Side-chain swaps in a nanobody against a Saccharothrix histidine kinase-like protein

The target was a histidine kinase-like protein from Saccharothrix.

Target sequence: MYSERHPRDPARGHDTVVLVMEDHDCPPGPEVASWLRNRVDGRSDRDALRVGVVVGELLDNAWRHGGPPYVLELTTDAWTGTVTVRVRDHTPRHAARWRLGAGLLIVDGLVEQWGVVSAAANTTVWAKVRFDD

Starting nanobody, numbered sequentially along the chain: QVQLQESGGGLVQPGGSLRLSCAASGSTSSIILMGWYRQAPGKQRELVAAISRKGNTNYADSVKGRFTISRDNAKNTVYLQMNSLKPEDTAVYYCTARTVSDYDDYWGQGTQVTVSS

A model of the two together, with the target as the first chain:
Amino acid sequence: MYSERHPRDPARGHDTVVLVMEDHDCPPGPEVASWLRNRVDGRSDRDALRVGVVVGELLDNAWRHGGPPYVLELTTDAWTGTVTVRVRDHTPRHAARWRLGAGLLIVDGLVEQWGVVSAAANTTVWAKVRFDD
Amino acid sequence: QVQLQESGGGLVQPGGSLRLSCAASGSTSSIILMGWYRQAPGKQRELVAAISRKGNTNYADSVKGRFTISRDNAKNTVYLQMNSLKPEDTAVYYCTARTVSDYDDYWGQGTQVTVSS
């Protein structure tokens, strides 16, 4: 498990940080919450809550339906005032249907844009959170 | 600070239909998801159907094709149309809402649906 320190760009506030969870035995919890707090600490309570809910629902989806390694990426773009949350799991896809589960329905109601990118060996669910301030 | 009021429950014969309604009041602009759960005597509460504020839906497998959830945004009301009712649909049906503002789930008081010959 690791994360990259994001540099501050005076001309553009843009960075990506990554948290990799190698084990199925370690459900999302205090470690992820601590990591996330460091990424949203300067935001309003409402924006921090929205990011936290999105991260939690996407990780829960990956944990319940996919396999390790689980990869959480946050891409912050200060020029557009957005953060994009991406969660990748390593699940073989077969002809089975994709369905909007109860947890992802929460994300659907919370964000303007989200989607699923499926490959043979992995699935990435992403969601874009726009900050109000 | 969301209040939910269910209506439309009752007694119906197998194969019949009922329409449940749930009106939301209070701080409704923060609601991101509404839905229905049910609980039969001696069983755990289970999700029946849910609808996001964008109108996307999710259904329990046991009710797919028979139940339809819909919403009227102007009235802050969701509906559950229940067709082809079976005795195993007998339960108290609870309306729920999820908000983003305080990360709470809100519940109505429940409405009884009884499917009996």
């Amino acid at each position: 498990m690791y994360s990259e320190r994001h540099p501050r760009d005076p001309a553009r506030g843009h960075d990506t940080v990554v948290l990799v969870m190698e084990d199925h035995d370690c459900p999302p919890g205090p470690e992820v919450a601590s990591w996330l707090r460091n990424r949203v600490d300067g935001r309003s309570d409402r924006d921090a809550l929205r990011v936290g809910v999105v991260v939690g629902e996407l990780l829960d989806n990956a944990w319940r339906h996919g396999g390790p390694p689980y990869v959480l990426e946050l891409t912050t773009d200060a020029w557009t005032g957005t953060v994009t949350v991406r969660v990748r799991d390593h699940t073989p896809r077969h002809a089975a249907r994709w369905r909007l589960g109860a947890g992802l329905l929460i994300v659907d109601g919370l964000v303007e844009q989200w989607g699923v990118v499926s490959a043979a060996a992995n699935t990435t669910v992403w969601a874009k959170v726009r900050f109000d301030d | 600070q969301v209040q939910l009021q269910e209506s439309g429950g009752g007694l119906v014969q197998p194969g019949g239909s009922l329409r449940l309604s749930c009106a939301a009041s209070g701080s409704t602009s923060s609601i991101i998801l509404m839905g229905w759960y049910r609980q039969a005597p001696g069983k755990q509460r289970e999700l029946v159907a849910a609808i996001s504020r964008k109108g996307n839906t999710n259904y329990a497998d046991s009710v797919k094709g028979r139940f339809t959830i819909s919403r009227d945004n102007a009235k802050n009301t969701v509906y559950l149309q229940m067709n082809s009712l079976k005795p195993e649909d007998t339960a108290v049906y609870y309306c729920t809402a999820r908000t983003v503002s305080d990360y709470d789930d809100y519940w109505g008081q429940g409405t009884q649906v009884t499917v009996s010959s």

Binding was never measured, and every structure and outcome described here is a computed prediction.

1. With Y103W, in the nanobody's CDR3, predicted affinity was lower than for the starting design. The tyrosine had rested against L49 and V53 on a target helix, whereas the tryptophan variant could not be placed reliably on the target. The larger ring may have been too bulky for that spot. The starting design remained the incumbent.

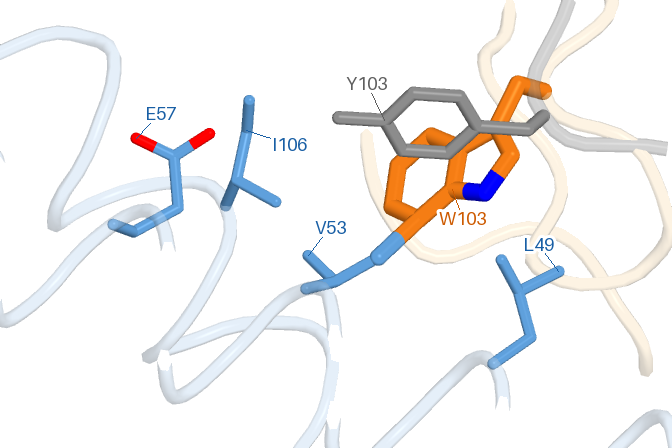
Y103W near target L49, V53, E57 and I106, with the old side chain in gray, the new one in orange and target residues in blue. In every panel, a dashed line is a polar contact in that particular model; the text goes by what most predictions agree on, which may be fewer bonds.

2. L33V, in CDR1, made predicted affinity rise sharply. Leucine had packed against target L105, while valine, one carbon smaller, met both L105 and I106. A compact hydrophobic side chain probably let this part of the nanobody settle more closely onto the nonpolar face of the helix. The variant became the incumbent.

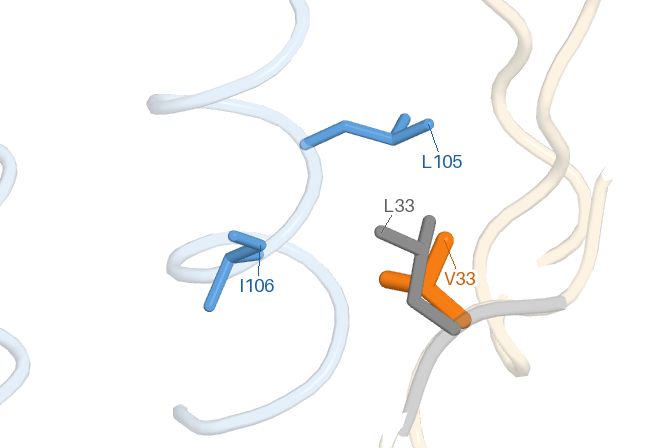
The L33V swap beside target L105 and I106.

3. The CDR2 swap K54F gave a far poorer predicted binder than the incumbent. Lysine had formed a salt bridge with target D108, packed against D108 and E112, and hydrogen-bonded to the backbone of D108, V111 and E112. With phenylalanine, no trustworthy binding arrangement emerged. Its ring has neither a charge nor a hydrogen-bond donor, which likely left that polar patch without a partner, and K54 stayed.

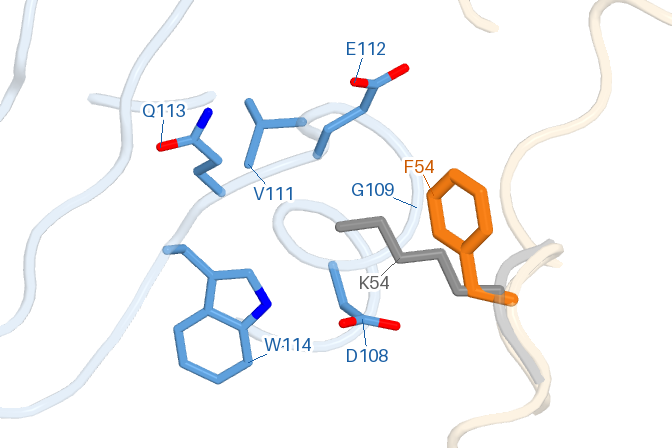
K54F with target D108, V111, E112 and their neighbors.

4. N58F, also in CDR2, was predicted to be neutral. Asparagine had hydrogen-bonded to the backbone of target L100 and lain against G101. Phenylalanine gave up that bond and covered G101 and A102, while the nanobody's N56 lost its contact with target L100. The new packing seemingly did no more than offset the losses, so the incumbent stood.

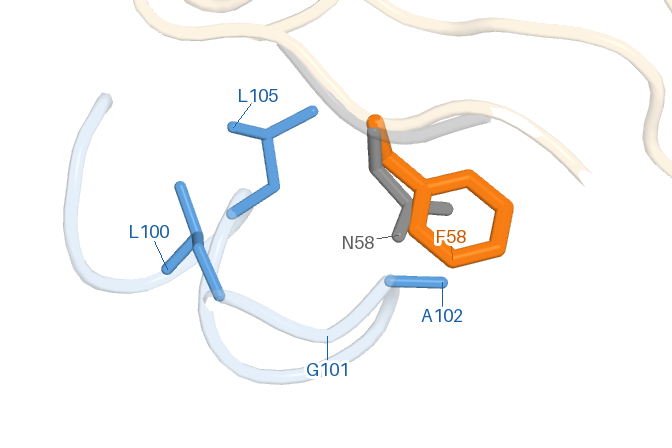
N58F alongside target L100, G101, A102 and L105.

5. Predicted affinity fell with S52N in CDR2. Serine had sat against target L105 and hydrogen-bonded to D108. Asparagine kept those interactions, added a hydrogen bond to the L105 backbone and reached G109. Elsewhere, however, nanobody I32 came away from target G109, and nanobody K54 lost its packing and backbone hydrogen bond with target E112. The longer side chain apparently won its contacts at its neighbors' expense, and the swap was dropped.

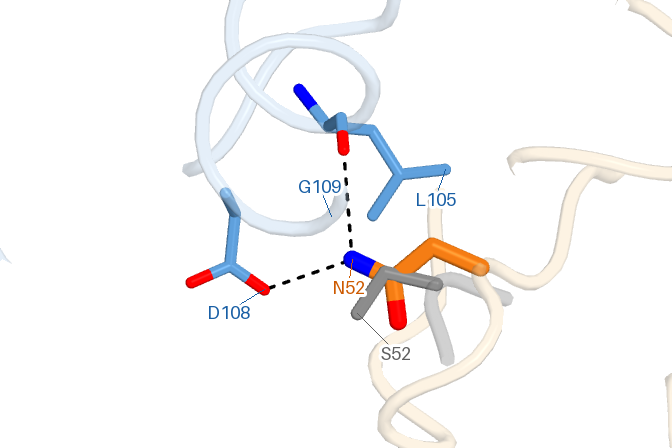
S52N next to target L105, D108 and G109.

6. S52R, at the same position, was predicted to be strongly deleterious. In place of serine's contacts with target L105 and D108, the prediction offered no dependable picture of the complex. Arginine might look like a natural partner for aspartate, but a salt bridge needs room to form. Together with the asparagine result, this suggested a tight space suited to a small residue, and serine was retained.

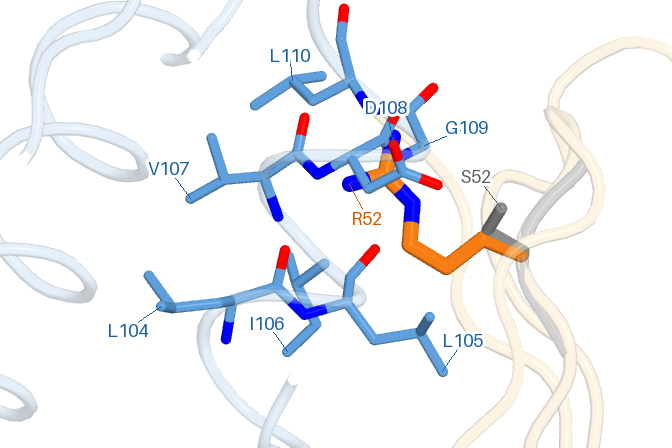
S52R overlaid on the incumbent's pose, with target L104 through L110.

7. Combining V33I in CDR1 with a CDR3 swap, V33I/R98S had much lower predicted affinity and was set aside. Valine had packed against target L105 and I106, and arginine had only grazed I106. How the new variant would sit was uncertain. Isoleucine may have restored the bulk that L33V removed, but losing the long, charged arginine could also have mattered, and neither swap was tested alone.

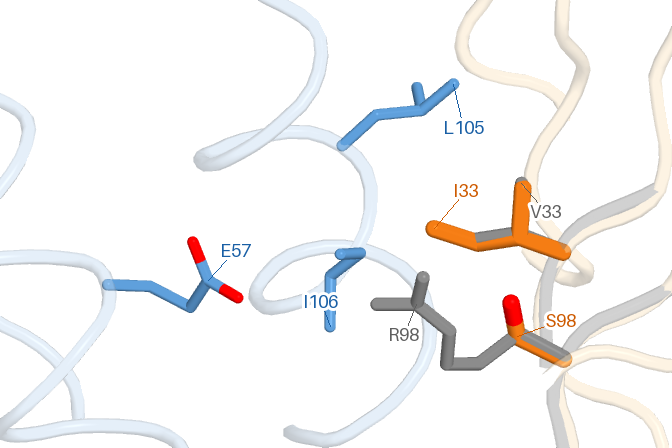
V33I/R98S superimposed on the incumbent's pose, near target E57, L105 and I106.

8. S101A, in CDR3, left predicted affinity essentially unchanged. Serine had made only glancing contact with target L49, and alanine did the same. The hydroxyl group appeared to contribute little at this edge of the interface, and the incumbent was kept.

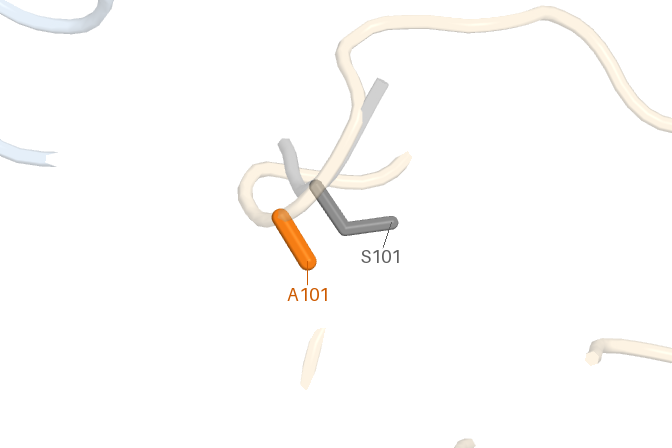
The S101A swap, with no target residue near enough to be drawn.

9. Predicted affinity was higher with N58I in CDR2. Asparagine's hydrogen bond to the target L100 backbone disappeared, as did the contact between nanobody N56 and that leucine. In return, packing at position 58 spread from target G101 to take in L100, A102 and L105 as well. Phenylalanine had incurred the same losses without engaging either leucine, so the branched aliphatic shape probably mattered as well as hydrophobicity. The incumbent now carried L33V/N58I.

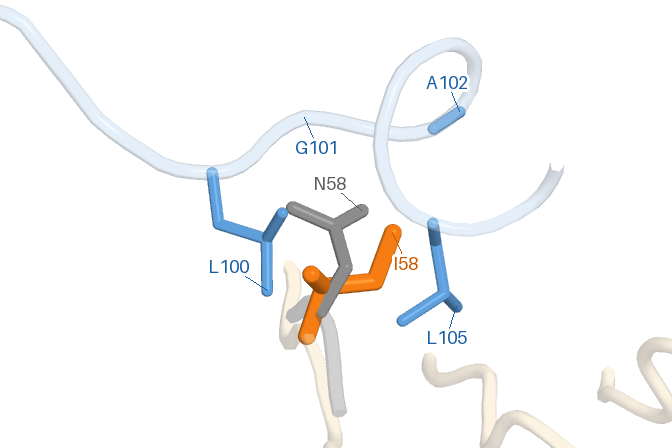
N58I among target L100, G101, A102 and L105.

10. The CDR3 swap Y103A was predicted to be neutral. In the incumbent, tyrosine lay against target V53 and hydrogen-bonded to target E57, while alanine made no consistent contact. Those interactions therefore seemed to be worth little overall, and the position tolerated removal of the ring better than it had tolerated enlargement in the starting design. With nothing gained, tyrosine stayed.

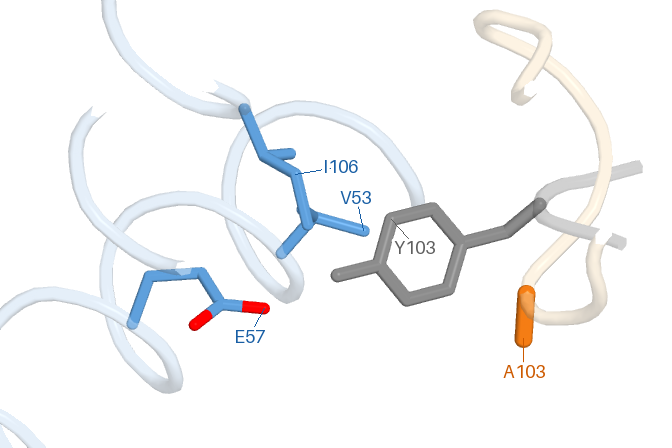
Y103A with target V53, E57 and I106.

11. S52F/Y103W, spanning CDR2 and CDR3, sent predicted affinity steeply down. Serine had engaged target L105 and D108, and tyrosine target V53 and E57, but the variant could not be positioned with any certainty. Either swap could have been responsible, since larger residues at 52 and tryptophan at 103 had each been unfavorable before. Neither was carried forward.

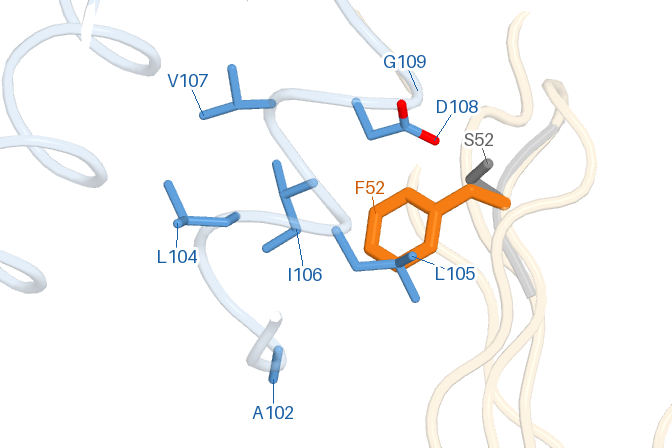
S52F laid over the incumbent's pose, with target A102 and L104 through G109.

12. With I51L in CDR2, the variant was neither a better nor a poorer predicted binder. Both isoleucine and leucine merely brushed target L105. Moving the branch point of a side chain so little involved in the interface presumably changed almost nothing for the target, and the incumbent held.

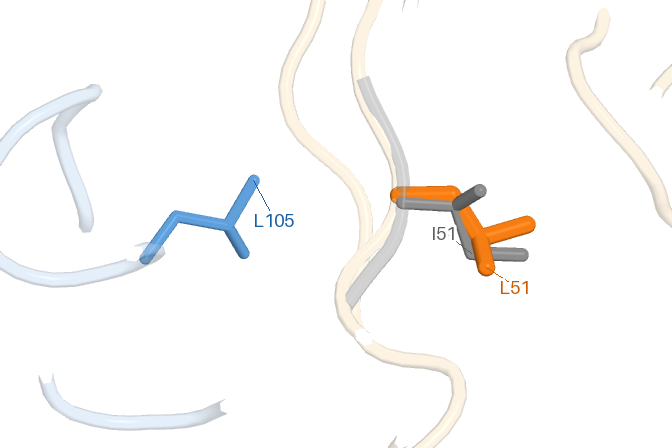
The I51L swap and target L105.

13. I32N/K54S, in CDR1 and CDR2, produced a much poorer predicted binder and was discarded. Isoleucine had covered target G109 and L110, and lysine had supplied the polar network around target D108, V111 and E112. No reliable complex was predicted afterward. Asparagine is a poor match for a nonpolar patch, and serine lacks lysine's reach and charge, so both were plausible causes, though their shares could not be separated.

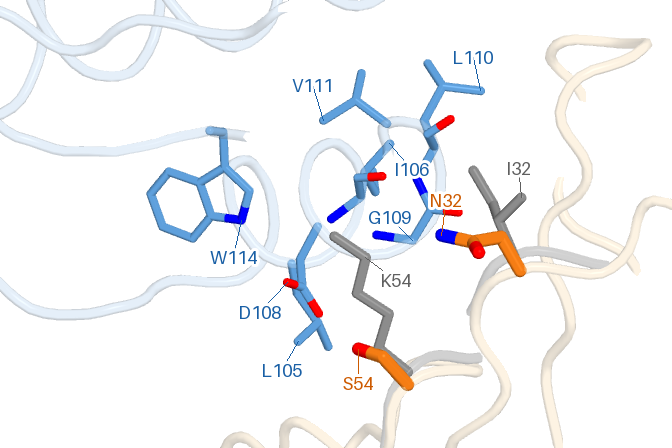
I32N/K54S placed on the incumbent's pose, with target residues including D108, G109, L110 and V111.

14. Another pairing of CDR1 and CDR2 swaps, V33D/R53H, was predicted to be highly deleterious. Valine had nestled against target L105 and I106, while arginine had packed against target G109 and hydrogen-bonded to its backbone. The variant's binding mode was left unresolved. Burying aspartate's charge against hydrophobic residues is usually costly, and histidine may have been too short to reach the backbone. Either could explain the drop, and the incumbent remained.

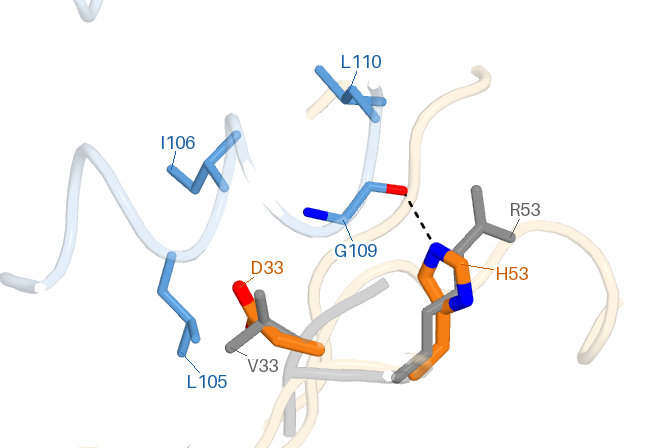
V33D/R53H near target L105, I106, G109 and L110.

15. R98K/V100T, both in CDR3, was predicted to be beneficial. Lysine packed against target I106, which arginine had only skimmed. Threonine kept just a trace of valine's contact with target L110, but nanobody Y103 now packed against that leucine. The loop may have resettled into a better overall fit, though neither swap could be credited individually. Both were carried forward.

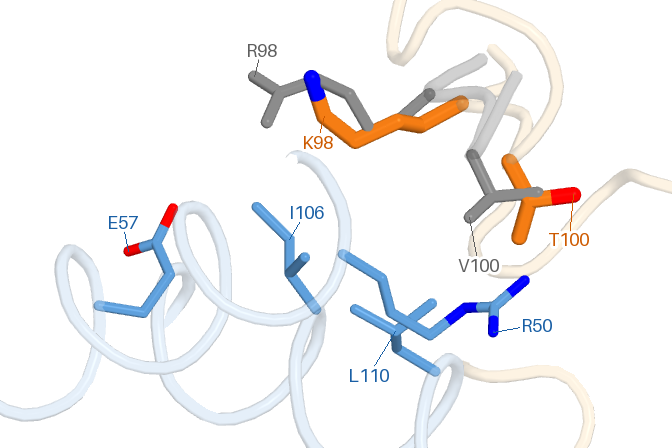
R98K/V100T with target R50, E57, I106 and L110.

The best design overall was L33V/N58I/R98K/V100T, a far better predicted binder than the starting nanobody, with a confidently modelled interface.

Final sequence: QVQLQESGGGLVQPGGSLRLSCAASGSTSSIIVMGWYRQAPGKQRELVAAISRKGNTIYADSVKGRFTISRDNAKNTVYLQMNSLKPEDTAVYYCTAKTTSDYDDYWGQGTQVTVSS

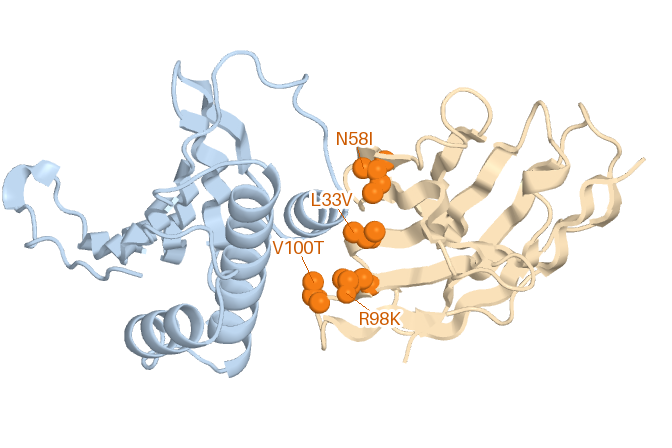
The whole final complex, with the target in pale blue, the nanobody in pale orange and side chains that differ from the start as orange spheres.

Against this target, the predictions favored close hydrophobic packing along the stretch from L100 to L110. On the nanobody, that meant a compact valine at 33 against target L105 and I106, and an isoleucine at 58 across target L100, G101, A102 and L105. Nanobody I32 covered target G109 and L110. In CDR3, lysine at 98 and threonine at 100 were favored as a pair, with the lysine lying against target I106.

The predictions also favored keeping CDR2's polar contacts around target D108: a small serine at 52 and a long, positively charged lysine at 54. Nanobody N56 hydrogen-bonded to that same aspartate, nanobody R53 bonded to the target G109 backbone, and framework D61 formed a salt bridge with target R99, although no variant isolated their contributions.

The swaps to avoid, by these predictions, were larger residues at 52, phenylalanine at 54 and tryptophan at 103. Polar or charged replacements at 32 and 33 also looked risky, but were only tried alongside other swaps. Conservative changes at 51 and 101 and alanine at 103 were tolerated without benefit. A new contact was worth judging by what it cost its neighbors, and a smaller side chain could fit better than a larger one.